User: The target is a two-component system response regulator from the DPANN group.

Target sequence: MHSKIMIVDDEEDTVGLIKTLLKKEGYDVVTASSASECLKRLKEDGIDLILLDILMPEMSGRDLCIKLRKSREPYRGKIIYLSVIELLEYRKKYGKEELQKLNISDYITKPFDNRDLIRRVNAILA

Starting binder sequence: DAVAAKVKAAYSGIKRIYFLMLMTDPTLEELRALRAAVREKIAVLRAARRDPRLSPELRRRARRYLRHAHWYDRKILEAIREAEQ

Backbone model:
């Protein structure tokens, strides 16, 4: 049985790269190109980890995360942010404690090193 | 390859400009400059969408990114309108 990871990102080349990397590691991978697609797919399968882009049009990854954690049937799995926004800038805008309050397991800045991404995903799902 | 990188950089750049707007509470003059920078990157996406030398897949990607880029442009324009009041 393999952990299932959802990649939520509106940039198709990024999704394709990460999917390839994670499938090679033996993970089951599903993808969503928007917040609404993410919500739909979560009804279908148990997801152990969401890799979540912050900057997406219409509903941002941050707004999606808030909705996921505070819904009537909350998503209780792991979330890693994967974003072009640097961690320090995120904390300056939203506060030092928000990542903890939303139970974000890690924050990975794009562009990323492929081996580093895999190592950090493995660490969270170990 | 090189053109795919330019398409991605243009779209990623638009998203980064939008976040800068959220971060810095820019003045009206700064908002107008940010919008001008976004519109230059939109022009890159428009050119890629219309370039018959590019693969159909890359042109479809540029079209999708252009639709999303217009969403960000509208948000910056809304901020400009609010600042003008």
């Amino acid at each position: 049985m393999h952990s299932k990871i959802m990649i939520v990102d509106d940039e198709e080349d990024t999704v394709g790269l990460i999917k390839t990397l994670l499938k090679k590691e033996g993970y089951d991978v599903v993808t969503a190109s928007s917040a609404s697609e993410c919500l739909k797919r979560l009804k279908e399968d148990g997801i152990d980890l969401i890799l979540l882009d912050i900057l997406m049009p219409e509903m941002s990854g941050r707004d999606l995360c808030i909705k996921l954690r505070k819904s009537r049937e909350p998503y209780r799995g792991k979330i890693i942010y994967l974003s072009v926004i640097e961690l320090l800038e995120y904390r300056k805008k939203y506060g030092k404690e928000e990542l903890q309050k939303l139970n974000i397991s890690d924050y990975i800045t794009k562009p990323f090193d492929n081996r580093d991404l895999i190592r950090r995903v493995n660490a969270i799902l170990a | 390859d090189a053109v795919a990188a330019k398409v991605k950089a243009a779209y990623s750049g638009i998203k980064r400009i939008y976040f800068l707007m959220l971060m810095t509470d820019p003045t009206l003059e700064e908002l107008r400059a940010l919008r001008a920078a976004v519109r230059e990157k939109i022009a890159v996406l428009r050119a890629a969408r219309r370039d018959p030398r590019l693969s159909p897949e890359l042109r479809r990607r540029a079209r999708r990114y252009l639709r999303h880029a217009h969403w960000y442009d509208r948000k910056i324009l809304e901020a400009i309108r609010e600042a003008e009041q």

Reply: All structures and outcomes here are computed predictions, plausible but not confirmed by measurement.

User: With the starting binder as the reference, does Lys15Ile/Tyr65Phe make the association with the target less stable?

Reply: Yes, the predicted association is far less stable. In the reference, binder Lys15 forms salt bridges with target Asp10, Glu11 and Asp53, while binder Tyr65 hydrogen-bonds to target Asp13 and the Glu12 backbone. The mutations remove the charge and the hydroxyl, and no reliable binding pose emerges. Either loss could be responsible.

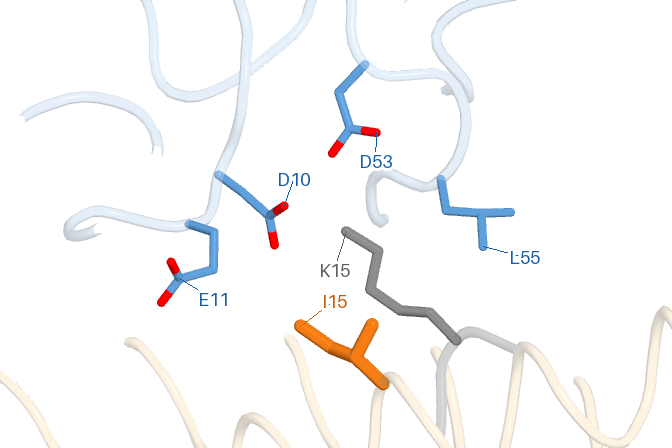
Lys15Ile near target Asp10, Glu11, Asp53 and Leu55, with the old side chain gray, the new one orange and target residues blue. Each close-up shows one of several predicted models, with close polar atoms joined by dashes; the discussion ignores those that don't recur across predictions.

User: Does Lys15Arg/Arg16Ser make this a weaker binder?

Reply: Yes, it is predicted to be much weaker, again without a trustworthy pose. Arginine keeps the charge at binder position 15, but its broad, flat end may not fit where lysine sits among the target's acids. Binder Arg16 only grazes target Val84, though its replacement may also contribute.

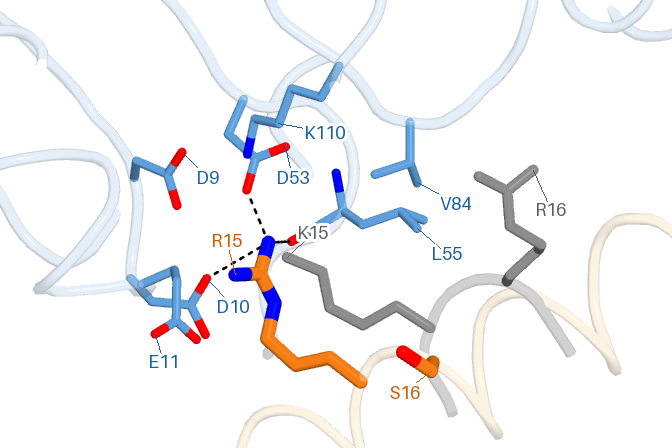
Lys15Arg/Arg16Ser near target Asp9, Asp10, Glu11, Asp53 and Val84.

User: Is Phe19Met/Arg64Lys expected to keep, gain or lose binding?

Reply: It is expected to gain binding, and it becomes the reference. In the binder's first helix, Phe19 lies against target Leu55, Ile85 and Lys93, while methionine keeps only the hydrophobic partners. In the third helix, Lys64 preserves arginine's salt bridge to target Glu12 and adds a hydrogen bond to the Asp10 backbone. A more flexible fit at 19 or the added bond could help, but this design does not separate them.

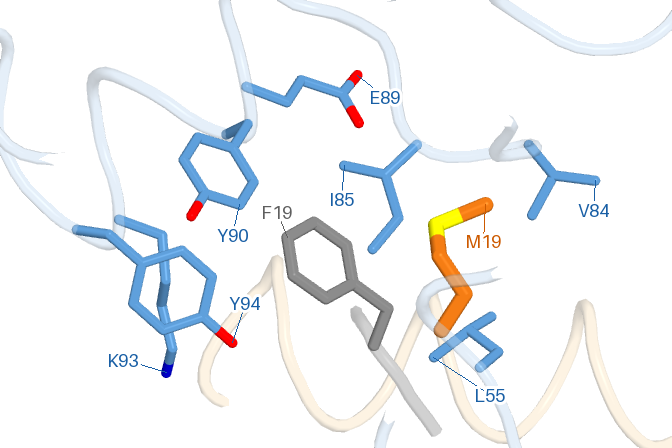
Phe19Met near target Leu55, Val84, Ile85 and Lys93.

User: After Met23Tyr, does the binder attach better than before?

Reply: No, it is modelled to attach less well. Binder Met23 rests against target Ile85, Lys93 and Tyr94. Tyrosine keeps these neighbours and also reaches Glu89, while binder His68 loses its packing against target Asp10. The rigid ring may shift the binder at a cost elsewhere, and Met23 stays.

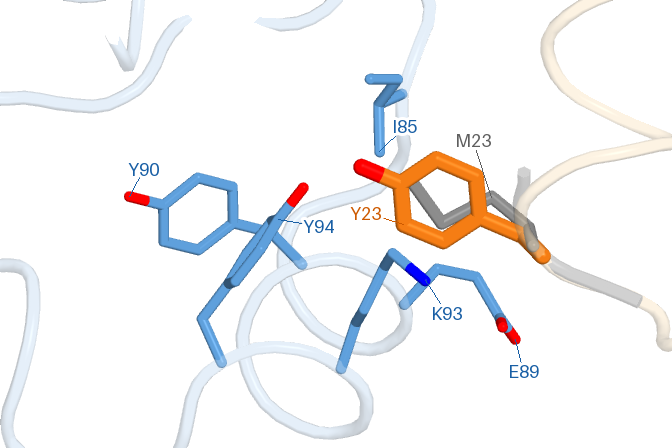
Met23Tyr near target Ile85, Glu89, Lys93 and Tyr94.

User: Does Lys64Tyr/Tyr65His destabilize the association?

Reply: Yes, the computed association is much less stable. Binder Lys64 and Tyr65 hold the target's Asp10 to Glu12 stretch through backbone hydrogen bonds, packing and a salt bridge, whereas their replacements only skim the surface. Binder Arg60 also loses target Glu12, and binder His68 loses target Asp10, suggesting that the third helix loosens its grip on this acidic stretch.

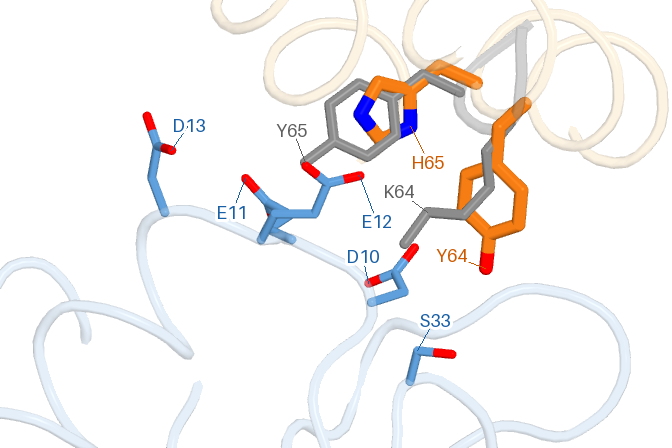
Lys64Tyr/Tyr65His near target Asp10, Glu11, Glu12, Asp13 and Ser33.

User: Does Tyr18Val weaken the binder?

Reply: No, it is predicted to be stronger, and this design is the new reference. Binder Tyr18, in the first helix, hardly meets target Leu55, but valine nestles against it. Binder Tyr72 now meets Leu55 too, binder Lys15 adds a salt bridge to target Asp9, and binder Tyr65 regains its hydrogen bond to target Asp13. A compact hydrophobic side chain apparently lets both helices settle more closely.

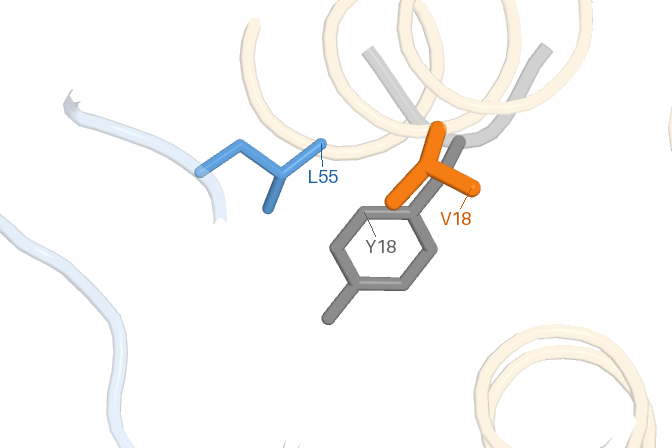
Tyr18Val beside target Leu55.

User: Should Met19Thr/Lys64His keep, gain or lose binding?

Reply: A large loss is predicted. Binder Met19 spans target Leu55, Val84 and Ile85, while the shorter, more polar threonine reaches only Val84. Binder His64 touches target Glu12 and bonds to the Asp10 backbone, but lacks lysine's salt bridge. Binder Tyr11 and Lys15 also lose hold of target Glu11. Both hydrophobic and charged contacts suffer, so neither mutation can be singled out.

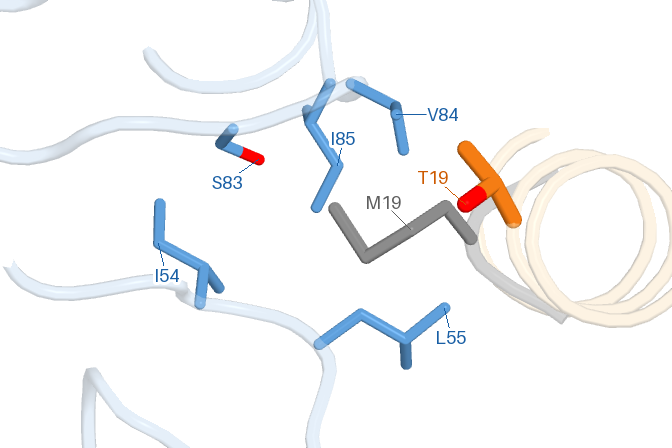
Met19Thr near target Leu55, Val84 and Ile85.

User: After Lys8Ser/Glu57Ala, does the binder attach better?

Reply: No, predicted attachment is about as before, so the reference stands. Binder Lys8 leans on target Asp13, and serine hydrogen-bonds to it instead. Binder position 57 has no lasting target contact in either form. The new bond may be offset by losses elsewhere, as binder Ser12 releases target Glu11 and binder Arg60 releases target Glu12.

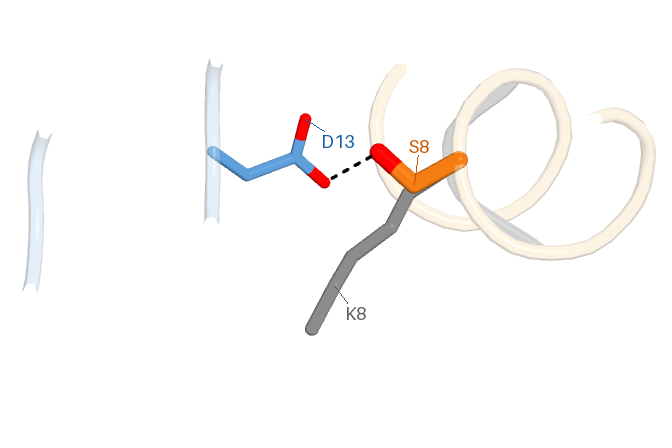
Lys8Ser beside target Asp13.

User: Is Lys8Ser/Leu20Arg a stronger binder than the reference?

Reply: Yes, it is computed to be stronger, and both mutations carry forward. Binder Ser8 again trades packing for a hydrogen bond to target Asp13, while neither leucine nor arginine at binder position 20 steadily touches the target. Binder Ser12 and Arg61 lose their links to target Glu11 and Asp13, respectively. The contacts do not readily explain the gain, although Arg20 restores the positive charge removed with Lys8, which may suit this acidic site.

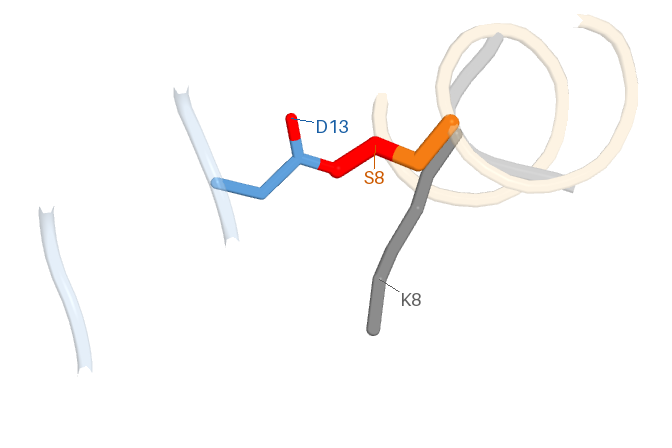
Lys8Ser next to target Asp13.

User: Does Ser12Asn make the association less stable?

Reply: Yes, modelled stability falls. Binder Ser12 only brushes target Glu11, whereas asparagine presses against it. Meanwhile binder Tyr11 and Lys15 lose their contacts with that glutamate, including the salt bridge. The larger side chain seems to displace more useful partners.

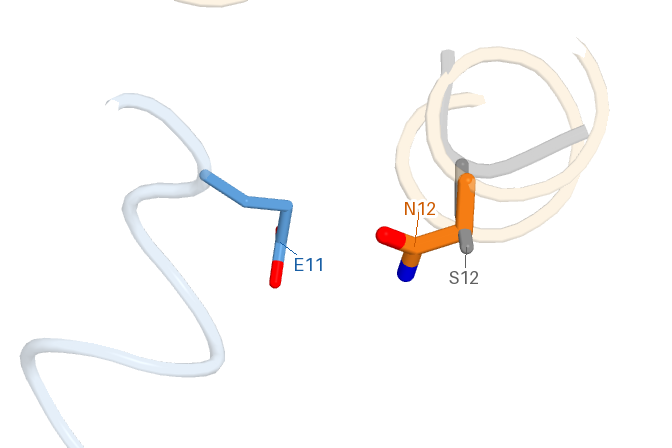
Ser12Asn beside target Glu11.

User: Does Val18Pro make this a weaker binder?

Reply: Yes, far weaker in the prediction. Valine's contact with target Leu55 disappears, and binder Lys15, Met19 and Met23 lose interactions with target Glu11, Val84 and Tyr94, respectively. Proline cannot donate a helical backbone hydrogen bond, so it probably distorts the first helix, which carries all these residues.

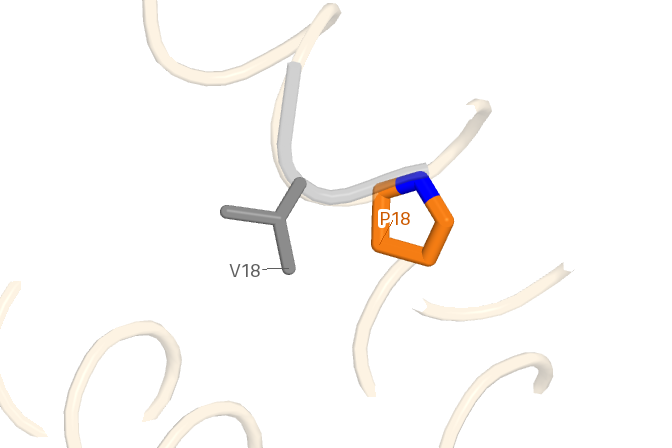
Val18Pro, with the old binder laid onto the new pose and no target residue close enough to draw.

User: Is Leu31Ile/His68Asn likely to keep, gain or lose binding?

Reply: It is expected to keep it, and the reference is unchanged. Binder position 31, in the second helix, makes no steady target contact either way. At binder position 68, asparagine preserves histidine's hydrogen bond to target Asp10 and its contact with Pro57, giving up only the packing against Asp10. A modestly sized hydrogen-bond donor appears sufficient.

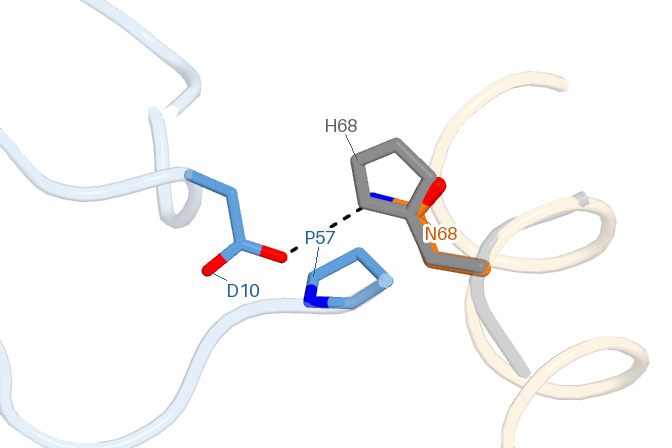
His68Asn near target Asp10 and Pro57.

User: After Val18Tyr/Met19Phe, does the binder attach better?

Reply: No, it is predicted to attach less well. With the starting aromatics restored, binder position 18 loses target Leu55, and position 19 exchanges target Val84 for Glu89 and Lys93. Binder Lys15 also loses its salt bridge to target Asp9. This agrees with the benefit of Tyr18Val alone, but leaves phenylalanine's own effect unresolved.

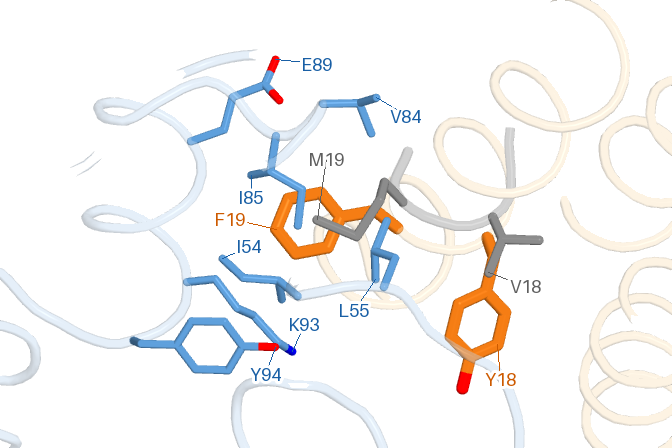
Val18Tyr/Met19Phe near target Leu55, Val84, Ile85, Glu89 and Lys93.

User: Is Val18Ile stronger than the reference?

Reply: No, its computed binding is equivalent, so Val18 stays. Isoleucine sits against target Leu55 as valine does, and binder Met19 picks up target Ile54 without evident benefit. Either branched hydrophobic side chain seems to fit.

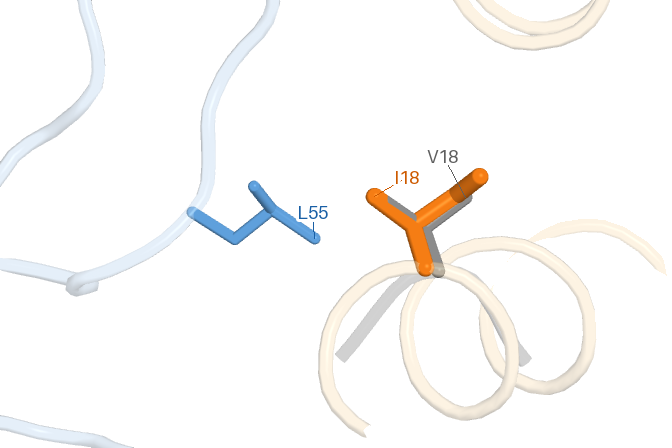
Val18Ile beside target Leu55.

User: Does Glu57Tyr destabilize the association?

Reply: No, predicted stability is about the same, and the mutation is not kept. In the current reference, binder Glu57 lies near the similarly charged target Glu12. Tyrosine removes that pairing but makes only glancing contact, suggesting that any repulsion at this edge of the interface matters little.

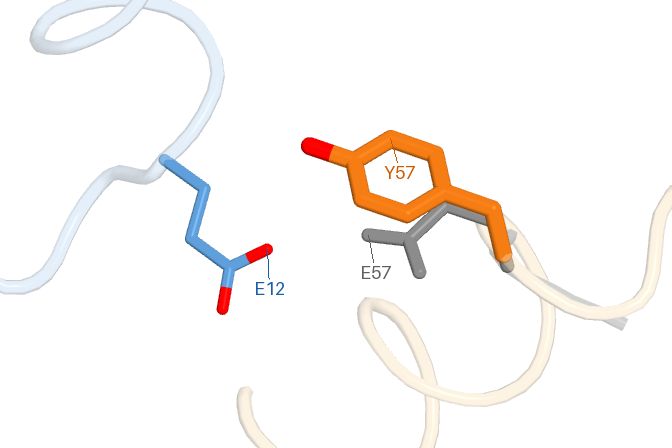
Glu57Tyr beside target Glu12.

User: Does His68Arg weaken the binder?

Reply: Yes, it is modelled as weaker. Arginine replaces histidine's hydrogen bond to target Asp10 with a salt bridge, keeps Pro57 and reaches the Ser33 backbone. However, binder Lys15 loses target Asp9, and binder Tyr65 loses target Asp13. Accommodating the long side chain may cost more than its new bonds provide.

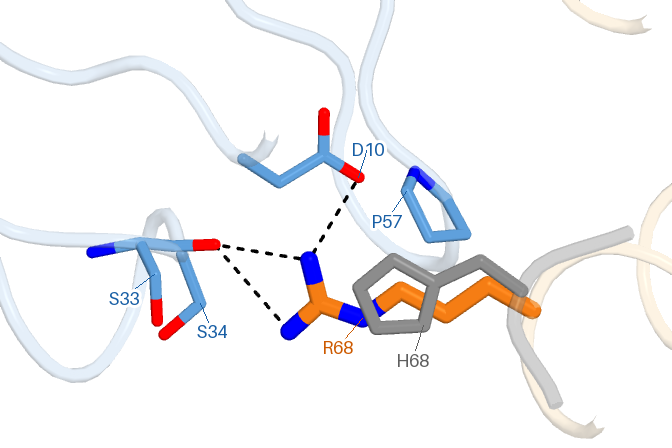
His68Arg near target Asp10, Ser33, Ser34 and Pro57.

User: Should Val18Glu keep, gain or lose binding?

Reply: It is expected to lose binding. Unlike valine, glutamate scarcely touches target Leu55. Binder Tyr72 also loses that leucine, and binder Arg16 and Tyr65 lose target Val84 and Asp13, respectively. A carboxylate is probably a poor match for a hydrophobic spot bordered by acids.

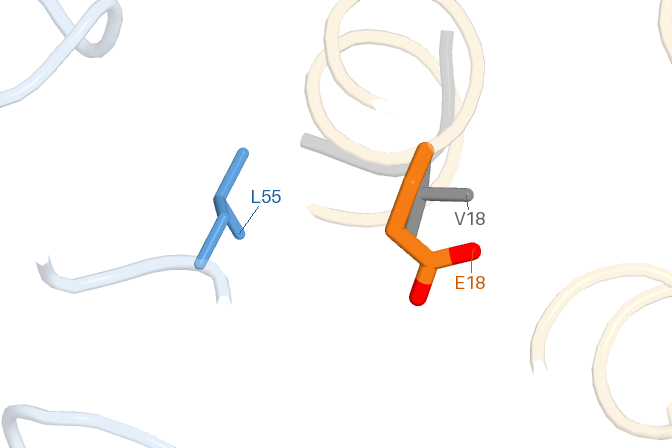
Val18Glu beside target Leu55.

User: After Met19Val, does the binder attach better?

Reply: No, modelled attachment is about as before, and Met19 stays. Valine keeps target Ile85 but not Leu55 or Val84. Among other shifts, binder Lys15 loses target Asp9, while binder Tyr72 gains a hydrogen bond to the target's Met56 backbone and binder Lys64 lies against target Glu12. Such gains may compensate for the shorter reach.

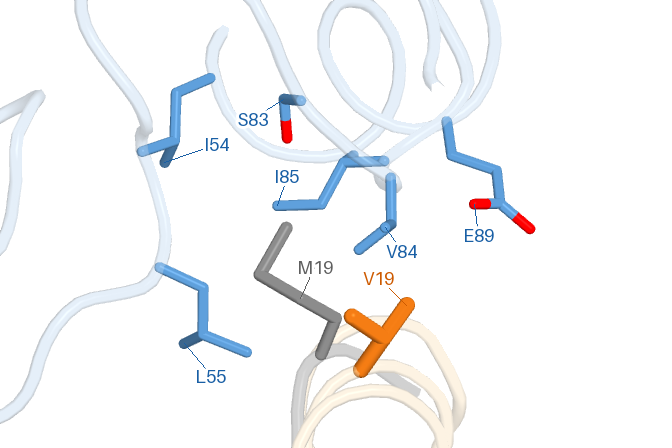
Met19Val near target Leu55, Val84, Ile85 and Glu89.

User: Is Ser12Asp/Arg60Glu stronger than the reference?

Reply: No, it is predicted to be far weaker. Binder Asp12 puts a negative charge beside target Glu11, which serine only brushes, and binder Glu60 forfeits arginine's salt bridge to target Glu12. Both mutations plausibly work against this acidic surface, though their shares are unknown.

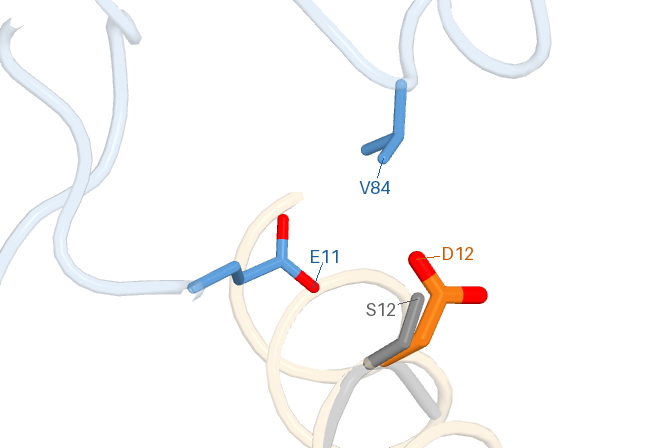
Ser12Asp near target Glu11 and Val84.

User: Which design is best overall?

Reply: The one carrying Lys8Ser/Tyr18Val/Phe19Met/Leu20Arg/Arg64Lys. It is predicted to bind far better than the starting binder, with a confidently modelled interface.

Its sequence is: DAVAAKVSAAYSGIKRIVMRMLMTDPTLEELRALRAAVREKIAVLRAARRDPRLSPELRRRARKYLRHAHWYDRKILEAIREAEQ

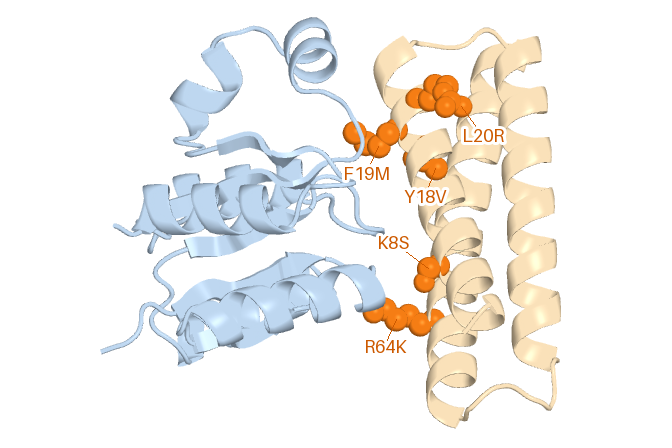
The whole final complex, with the target pale blue, the binder pale orange and side chains that differ from the start as orange spheres.

User: What does this target want from a binder?

Reply: The predictions favor positive charges and hydrogen-bond donors facing the target's acidic Asp9 to Asp13 stretch and Asp53. Binder Lys15 sits at the centre, supported by Ser8, Tyr11, Tyr65 and histidine or asparagine at 68, while binder Arg60, Arg61 and Lys64 pair with target Glu12.

For the hydrophobic patch around target Leu55, Val84 and Ile85, they favor aliphatic binder side chains: valine or isoleucine at 18, methionine or valine at 19, and methionine at 23. Binder Trp71 and Tyr72 cover target Pro57, though no mutation tests them.

The predictions argue against proline, glutamate or tyrosine at binder position 18, tyrosine at 23, arginine at 68 and asparagine in place of the small Ser12. Paired mutations also caution against replacing Lys15, replacing Lys64 and Tyr65, or putting acids at 12 and 60. A larger side chain that adds local contacts can still lower predicted binding, apparently by disturbing the network around the target's acids.